User: The target is bacterial ribose 5-phosphate isomerase B.

Target sequence: MKIALGCDHIVTEIKDEVHQYLLSLGHEVIDCGTHDKERTHYPIYALKVAQHVANHSVERGIVICGTGVGISVSATKVKGTRVVLTRDAYTARMAREKYDANVLGMGGRIVGMGLMQEIIDTFLATKYTEKNTKFIQSIEQLETHKDVPQLEIFDEYLQRWEAGHYTDS

Starting minibinder: SDDDDDDTNFDPEEERLFEAFYALSRAGLVTTIETVIYLDYTVGYSEEEAQRLALRFLRRYLRRVAAEQ

In silico complex, binder last:
Amino acid sequence: MKIALGCDHIVTEIKDEVHQYLLSLGHEVIDCGTHDKERTHYPIYALKVAQHVANHSVERGIVICGTGVGISVSATKVKGTRVVLTRDAYTARMAREKYDANVLGMGGRIVGMGLMQEIIDTFLATKYTEKNTKFIQSIEQLETHKDVPQLEIFDEYLQRWEAGHYTDS
Amino acid sequence: SDDDDDDTNFDPEEERLFEAFYALSRAGLVTTIETVIYLDYTVGYSEEEAQRLALRFLRRYLRRVAAEQ
């Protein structure tokens, strides 16, 4: 299947291992970066992955940063995404089968590669049951009525990242 | 739908769960999808009750955030 993959500079090597793992399973991968260890900003790569998912150029997105929080929150702000940040396969299954999650977030400093591969396998293999479409639409309608512009939220997370306020918790 | 929108009729357990959701969501640590999964799988609400409660939590959250501005 077609998958968009993105990370920040903290976990470039982990993202490269995930990339090779996905290729070994026969998936087509759009690697949105980052591609080296030069300092970057995770919202750039969250946006690239999320745009591919939202415009249907890929079927799924995978986003990784140190804890997974910053990149997942950034991806959530793009209309058309349903992001799940998890460190267990059961939550990934539930998010897929019941709620049609289309972007997986993970913390590369939180989850070891063996568990990361299990979460990925479950996320990619689990089919949406088509049961809860009205519930999903209700959530999406409520979230589009926020007064805070997406760009301002995006800038706030960039400022917190630059200041080192996002840490493992 | 209107009765499901009433965020003032939480029982004590629902109030406790909402305050946890509010604190975690304010900190940017939980999404609505993660919350509905928690209510269903961990707390033990039925799927339908977990979904209904998650929507009530989200509506109350949004009203509370709006009132703080």

Model: All structures and outcomes here come from computation, not from experiment.

User: In the first trial, would L55->F, L58->K and R59->M be predicted to bind less well than the starting design?

Model: Yes, less well. In the starting binder, these helix 3 positions cover a greasy stretch of target helix: L55 touches F135, S138 and I139, L58 touches L142 and E143, and R59 touches L142. Lysine may suit that surface poorly, but the variant has no reliable pose to show which substitution matters.

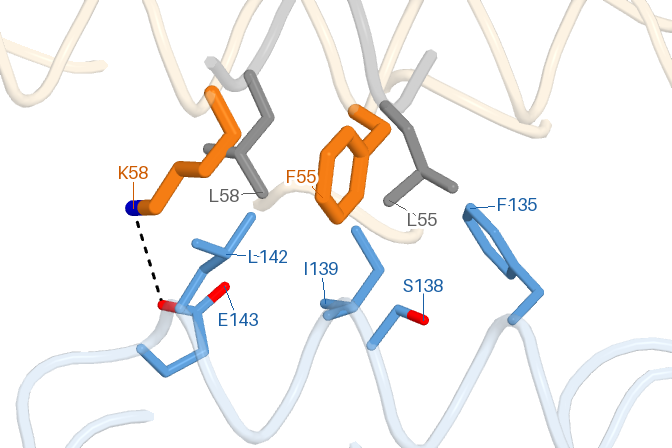
L55->F and L58->K beside target F135, S138, I139, L142 and E143, with old side chains gray, new ones orange and target residues blue. Throughout, dashed lines are the polar contacts of just the one model drawn; only those that persist from model to model count as bonds in the text.

User: Where does I33->F, L55->M and L62->E stand against the running best in predicted binding?

Model: Behind it. Binder I33, on helix 2, rests against target Y99, while L55 and L62 lie along the greasy stretch. Glutamate puts a charge where L62 meets target L142, a possible cost, though the new placement is too uncertain to tell.

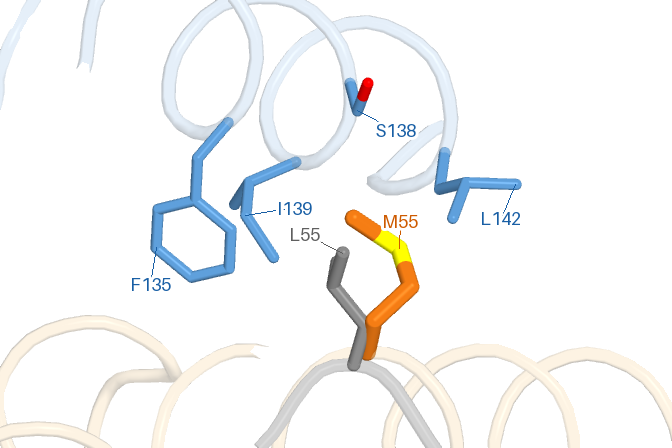
L55->M near target F135, S138, I139 and L142.

User: Is the binder predicted to be worse after E34->F, E47->L and L62->M?

Model: Yes, far worse, with no dependable pose. Binder E34 hydrogen-bonds to the backbone of target L85, and E47 forms salt bridges with target K98 and K131 and a hydrogen bond with N132. Phenylalanine and leucine side chains can do none of this, which probably matters more than the conservative change beside target L142.

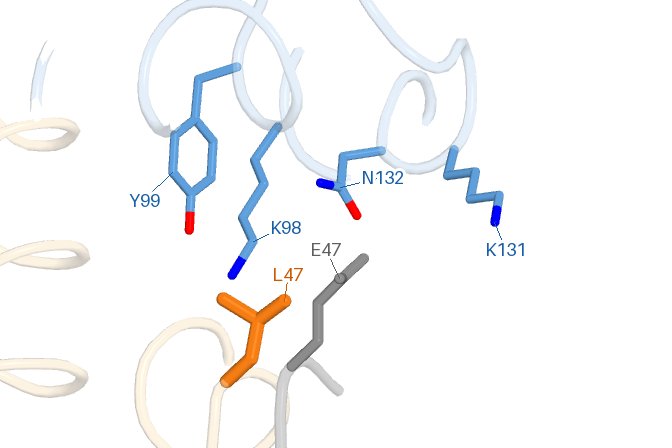
E47->L near target K98, Y99, K131 and N132.

User: Are L58->A and R59->S likely to make the binder stickier?

Model: No, it is predicted to be less sticky. Both original side chains reach target L142, and L58 also touches E143. The short replacements may leave that patch uncovered, although the variant cannot be placed with confidence.

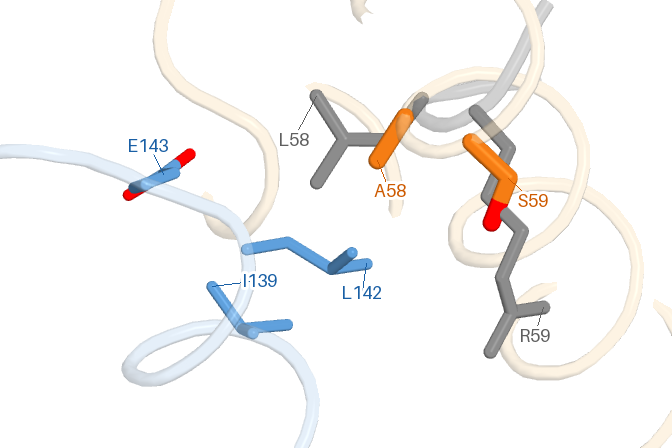
L58->A and R59->S near target I139, L142 and E143.

User: Should V36->Y with R59->W be avoided?

Model: Yes, predicted binding drops sharply. Binder V36, on helix 2, fits against the rings of target Y99 and F135, where tyrosine may be too large. Tryptophan also adds bulk by target L142. No trustworthy pose emerges, so crowding is only an inference.

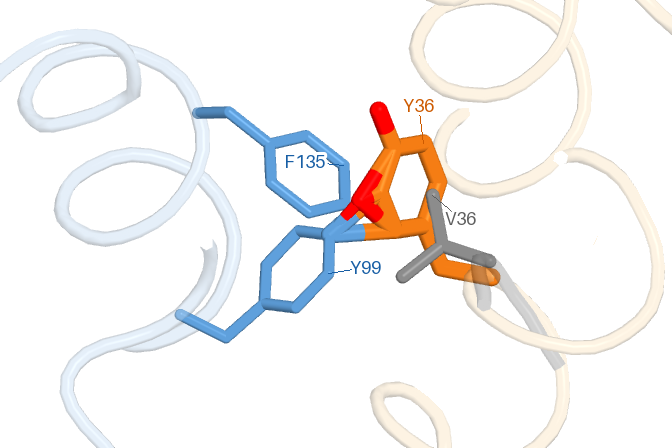
V36->Y near target Y99 and F135.

User: Would T32->D, E34->N and Y41->E be expected to bind less well than the running best?

Model: No, far better in the prediction, and this becomes the running best. All three lie on helix 2. Binder Y41 only leaned on target Y90, whereas E41 keeps that contact, hydrogen-bonds to it and forms a salt bridge with target K98. N34 preserves the bond to the target's L85 backbone and now packs against that residue too.

Nearby, binder T31 gains a hydrogen bond to the target's V83 backbone, and I33 reaches target V84 and A95. D32 looks less suitable: it still touches target I139, but trades a hydrogen bond with E143 for a close like charge. The gain belongs to the set as a whole.

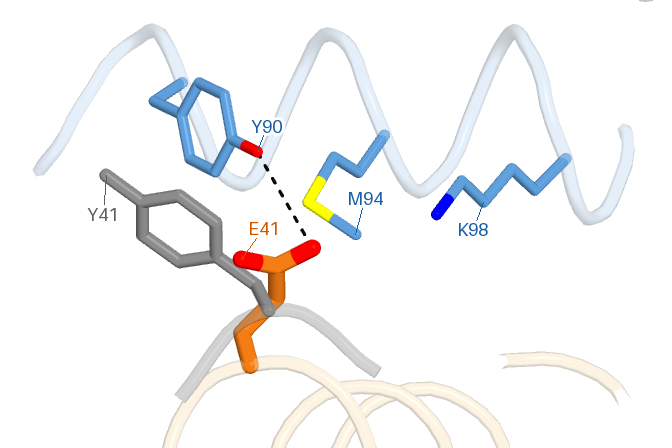
Y41->E near target Y90, M94 and K98.

User: Where do the predictions put E41->L with E47->D relative to the running best?

Model: About level, so neither is kept. Binder L41 gives up the bonds to target Y90 and K98 but packs against Y90 and M94. The shorter D47 keeps its salt bridge with target K98 and loses the hydrogen bond to N132. Added nonpolar contact may offset the lost polar bonds.

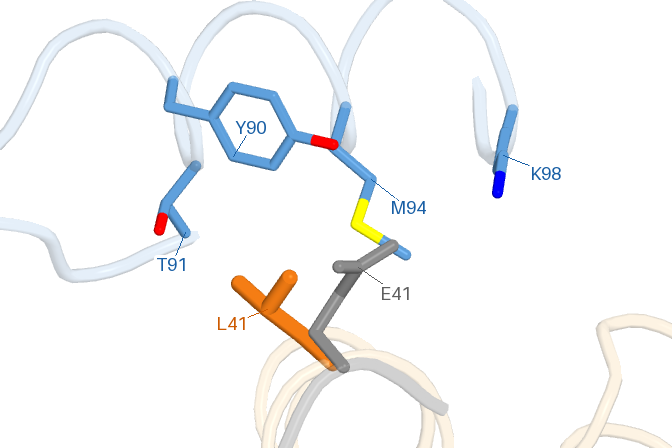
E41->L near target Y90, T91, M94 and K98.

User: Is the modelled binding worse after L29->Y, E47->K and L58->V?

Model: Yes, much worse, and the pose is uncertain. Binder L29, in a loop, only grazes target V69 and V73, and valine shortens the side chain that meets target L142. K47 puts a positive charge where an acid paired with target K98, making repulsion a plausible contributor.

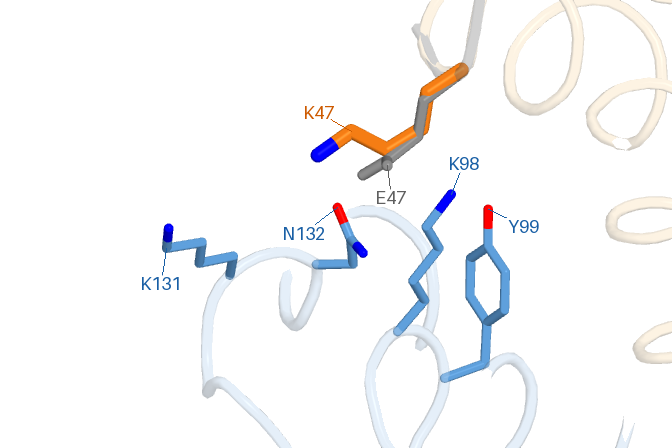
E47->K near target K98, Y99, K131 and N132.

User: Is D40->E with A54->F likely to make the binder stickier?

Model: Yes, it is predicted to be stickier, and both are carried into the new running best. On helix 2, the longer E40 keeps the salt bridge with target K98, while binder E41 loses its own. On helix 3, A54 touched target F135, and the phenylalanine spans F135 and I139. Target I139 also exchanges binder L55 for L58 as a neighbour, and binder E47 regains its bridge to target K131. Fuller nonpolar coverage could explain the gain, but neither substitution is tested alone.

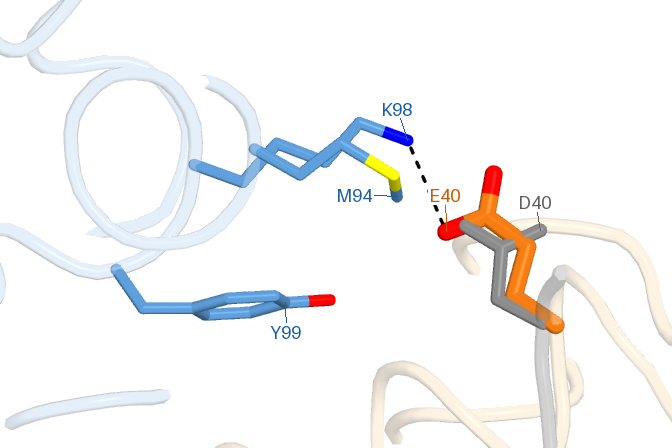
D40->E near target M94, K98 and Y99.

User: Should L29->I with F54->Q be avoided?

Model: Yes, computed binding drops. Binder I29 makes firmer contact with target V69, but Q54 keeps only F135 and loses I139. Although binder D32 and L55 now touch target I139, a polar amide is probably a poor replacement for a ring on this greasy surface.

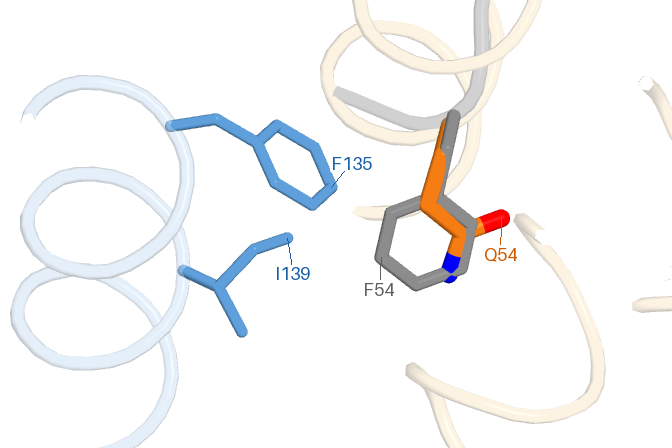
F54->Q near target F135 and I139.

User: Would L29->W with Q51->L be predicted to bind less well than the running best?

Model: Yes, far less well. Binder W29 still only brushes target V69 and V73. Q51, on helix 3, hydrogen-bonds to target Y99 and N132, whereas leucine can only pack there. The binder shifts, and its V36 and F54 lose target F135, suggesting that those hydrogen bonds help hold it in position.

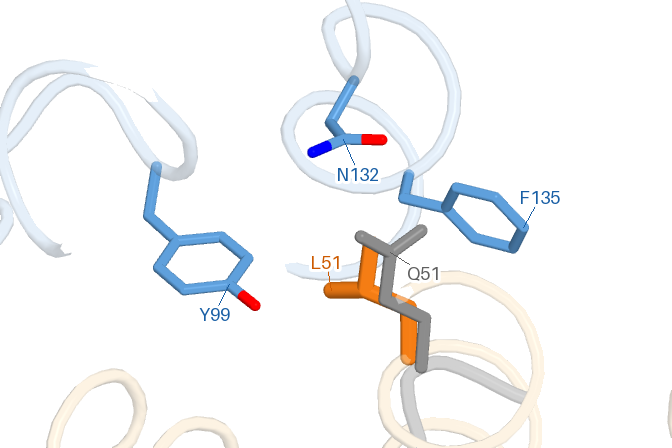
Q51->L near target Y99, N132 and F135.

User: Where does L29->M with L55->P stand in predicted binding?

Model: Far behind the running best. Binder M29 remains at the fringe. P55 still touches target F135 and swaps S138 for I139, but proline lacks the backbone NH that a helix needs. Distortion of helix 3 could explain why binder F54 loses target F135 and E47 loses its bridge to target K131.

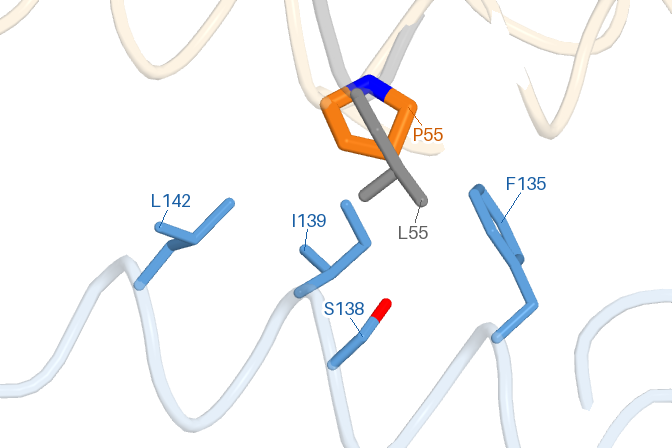
L55->P near target F135, S138, I139 and L142.

User: Is the binder expected to be worse after I33->H and E40->K?

Model: Yes, far worse, with no reliable placement. Binder I33 nestles among target R82, V83, V84, A95, Y99 and A101, a largely nonpolar pocket that probably suits histidine poorly. K40 also sets a like charge against target K98, the former partner of E40. Either could be responsible.

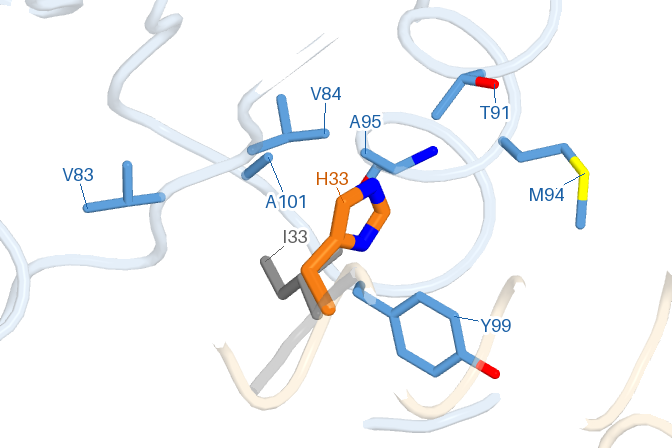
I33->H, with the variant laid onto the earlier design's pose, near target V83, V84, T91, M94, A95, Y99 and A101.

User: Are S25->Q, L29->A and R63->V likely to make the binder stickier?

Model: No, predicted binding is about unchanged, and the running best stays. Binder positions 25, on helix 1, and 63, on helix 3, have no lasting target contact before or after. Alanine at 29 skims target V69 and V73 as leucine does, suggesting that this side chain contributes little.

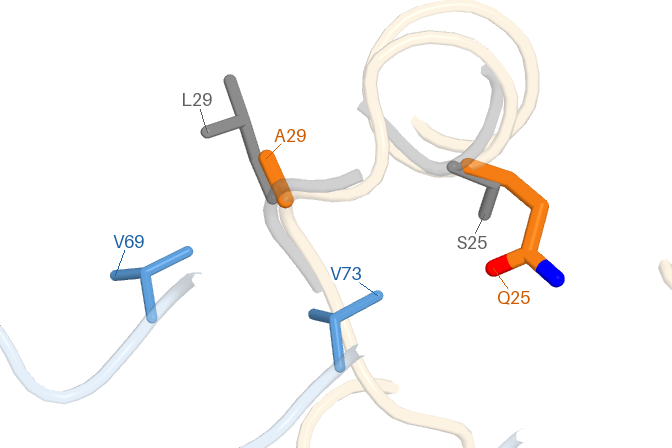
L29->A and S25->Q, with target V69 and V73.

User: Should E40->M, Q51->I and F54->L be avoided?

Model: Yes, modelled binding falls steeply. Binder M40 loses the salt bridge with target K98 and hardly reaches M94 and Y99. I51 packs on target Y99 and F135 but makes no hydrogen bonds, while L54 retains F135 and I139. The pose moves, as it does with leucine at 51, again suggesting that polar anchors position the binder.

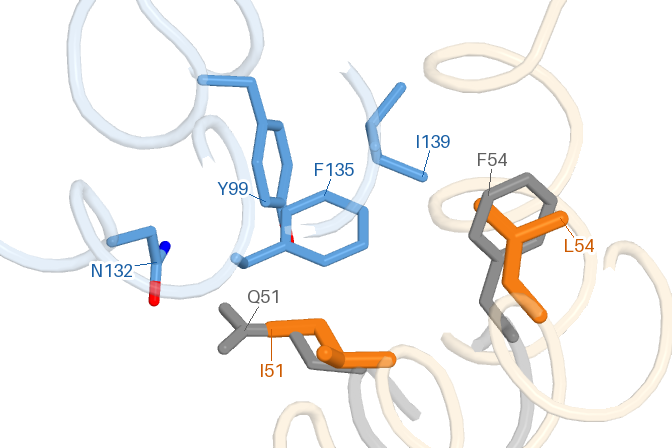
Q51->I and F54->L near target Y99, N132, F135 and I139.

User: Would D32->L, F54->I and L58->F be computed to bind less well than the running best?

Model: Yes, less well. Binder L32 removes the like charge beside target E143 and touches I139. However, I54 and F58 both lose target I139, which binder L55 picks up, and binder V36 loses target F135. Poorer packing may outweigh any relief from repulsion.

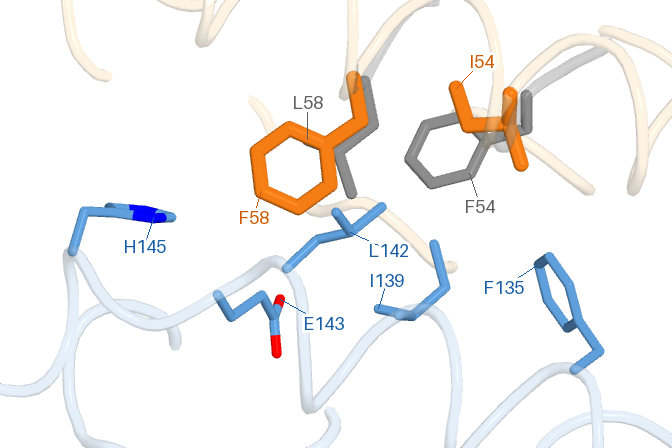
L58->F and F54->I near target F135, I139, L142, E143 and H145.

User: Where do the predictions place E40->A, E41->Y and L55->Y?

Model: Far behind the running best, without a dependable pose. Alanine cannot keep binder E40's salt bridge with target K98. Tyrosine at 41 replaces the acid that hydrogen-bonds to target Y90, and at 55 it adds bulk by target F135 and S138. Their separate effects are unknown.

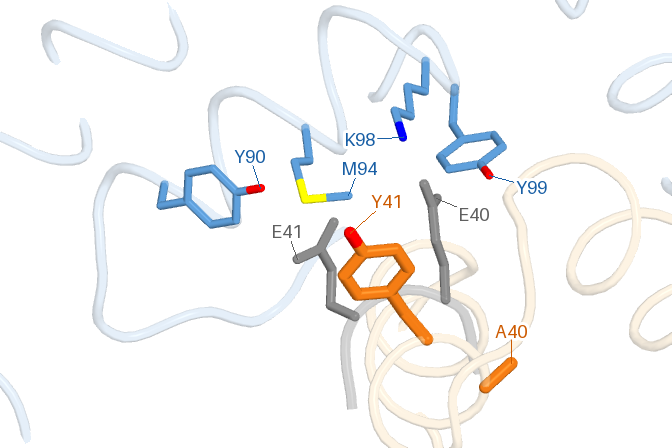
E41->Y and E40->A, with the variant laid onto the earlier design's pose, near target Y90, M94, K98 and Y99.

User: Which design is best overall, and what does this target want from a binder?

Model: The best carries T32->D, E34->N, D40->E, Y41->E and A54->F. It is predicted to bind far better than the start, with a confidently modelled interface.

Final sequence: SDDDDDDTNFDPEEERLFEAFYALSRAGLVTDINTVIYLEETVGYSEEEAQRLFLRFLRRYLRRVAAEQ

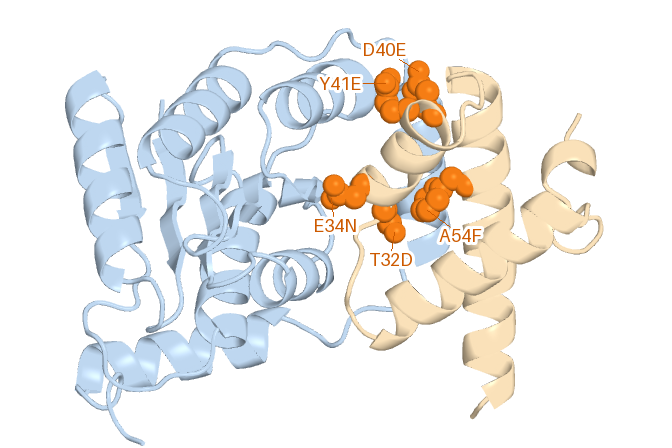
The whole final complex, with the target pale blue, the binder pale orange and side chains that differ from the start as orange spheres.

The predictions favor a nonpolar core on two binder helices. On helix 2, I33 fills the pocket around target V84, A95 and Y99, flanked by V36 and I37. On helix 3, F54, L55, L58 and L62, with R59 alongside, cover the target's F135, I139 and L142 stretch.

Around that core, they favor acids at binder positions 40 and 47 facing target K98, and glutamine at 51 bonding to target Y99 and N132. Binder T31 and N34 hydrogen-bond to the target backbone at V83 and L85. Position 41, beside target Y90, takes glutamate and appears to tolerate leucine, while 25, 29 and 63 seem to contribute little. D32 is retained, but its charge beside target E143 has no demonstrated benefit.

The predictions disfavor designs with lysine facing target K98, a nonpolar residue at binder 51, proline within helix 3, a large ring at 36, or polar or much smaller residues in the core. Because every trial combines substitutions, these single-position preferences remain inferences.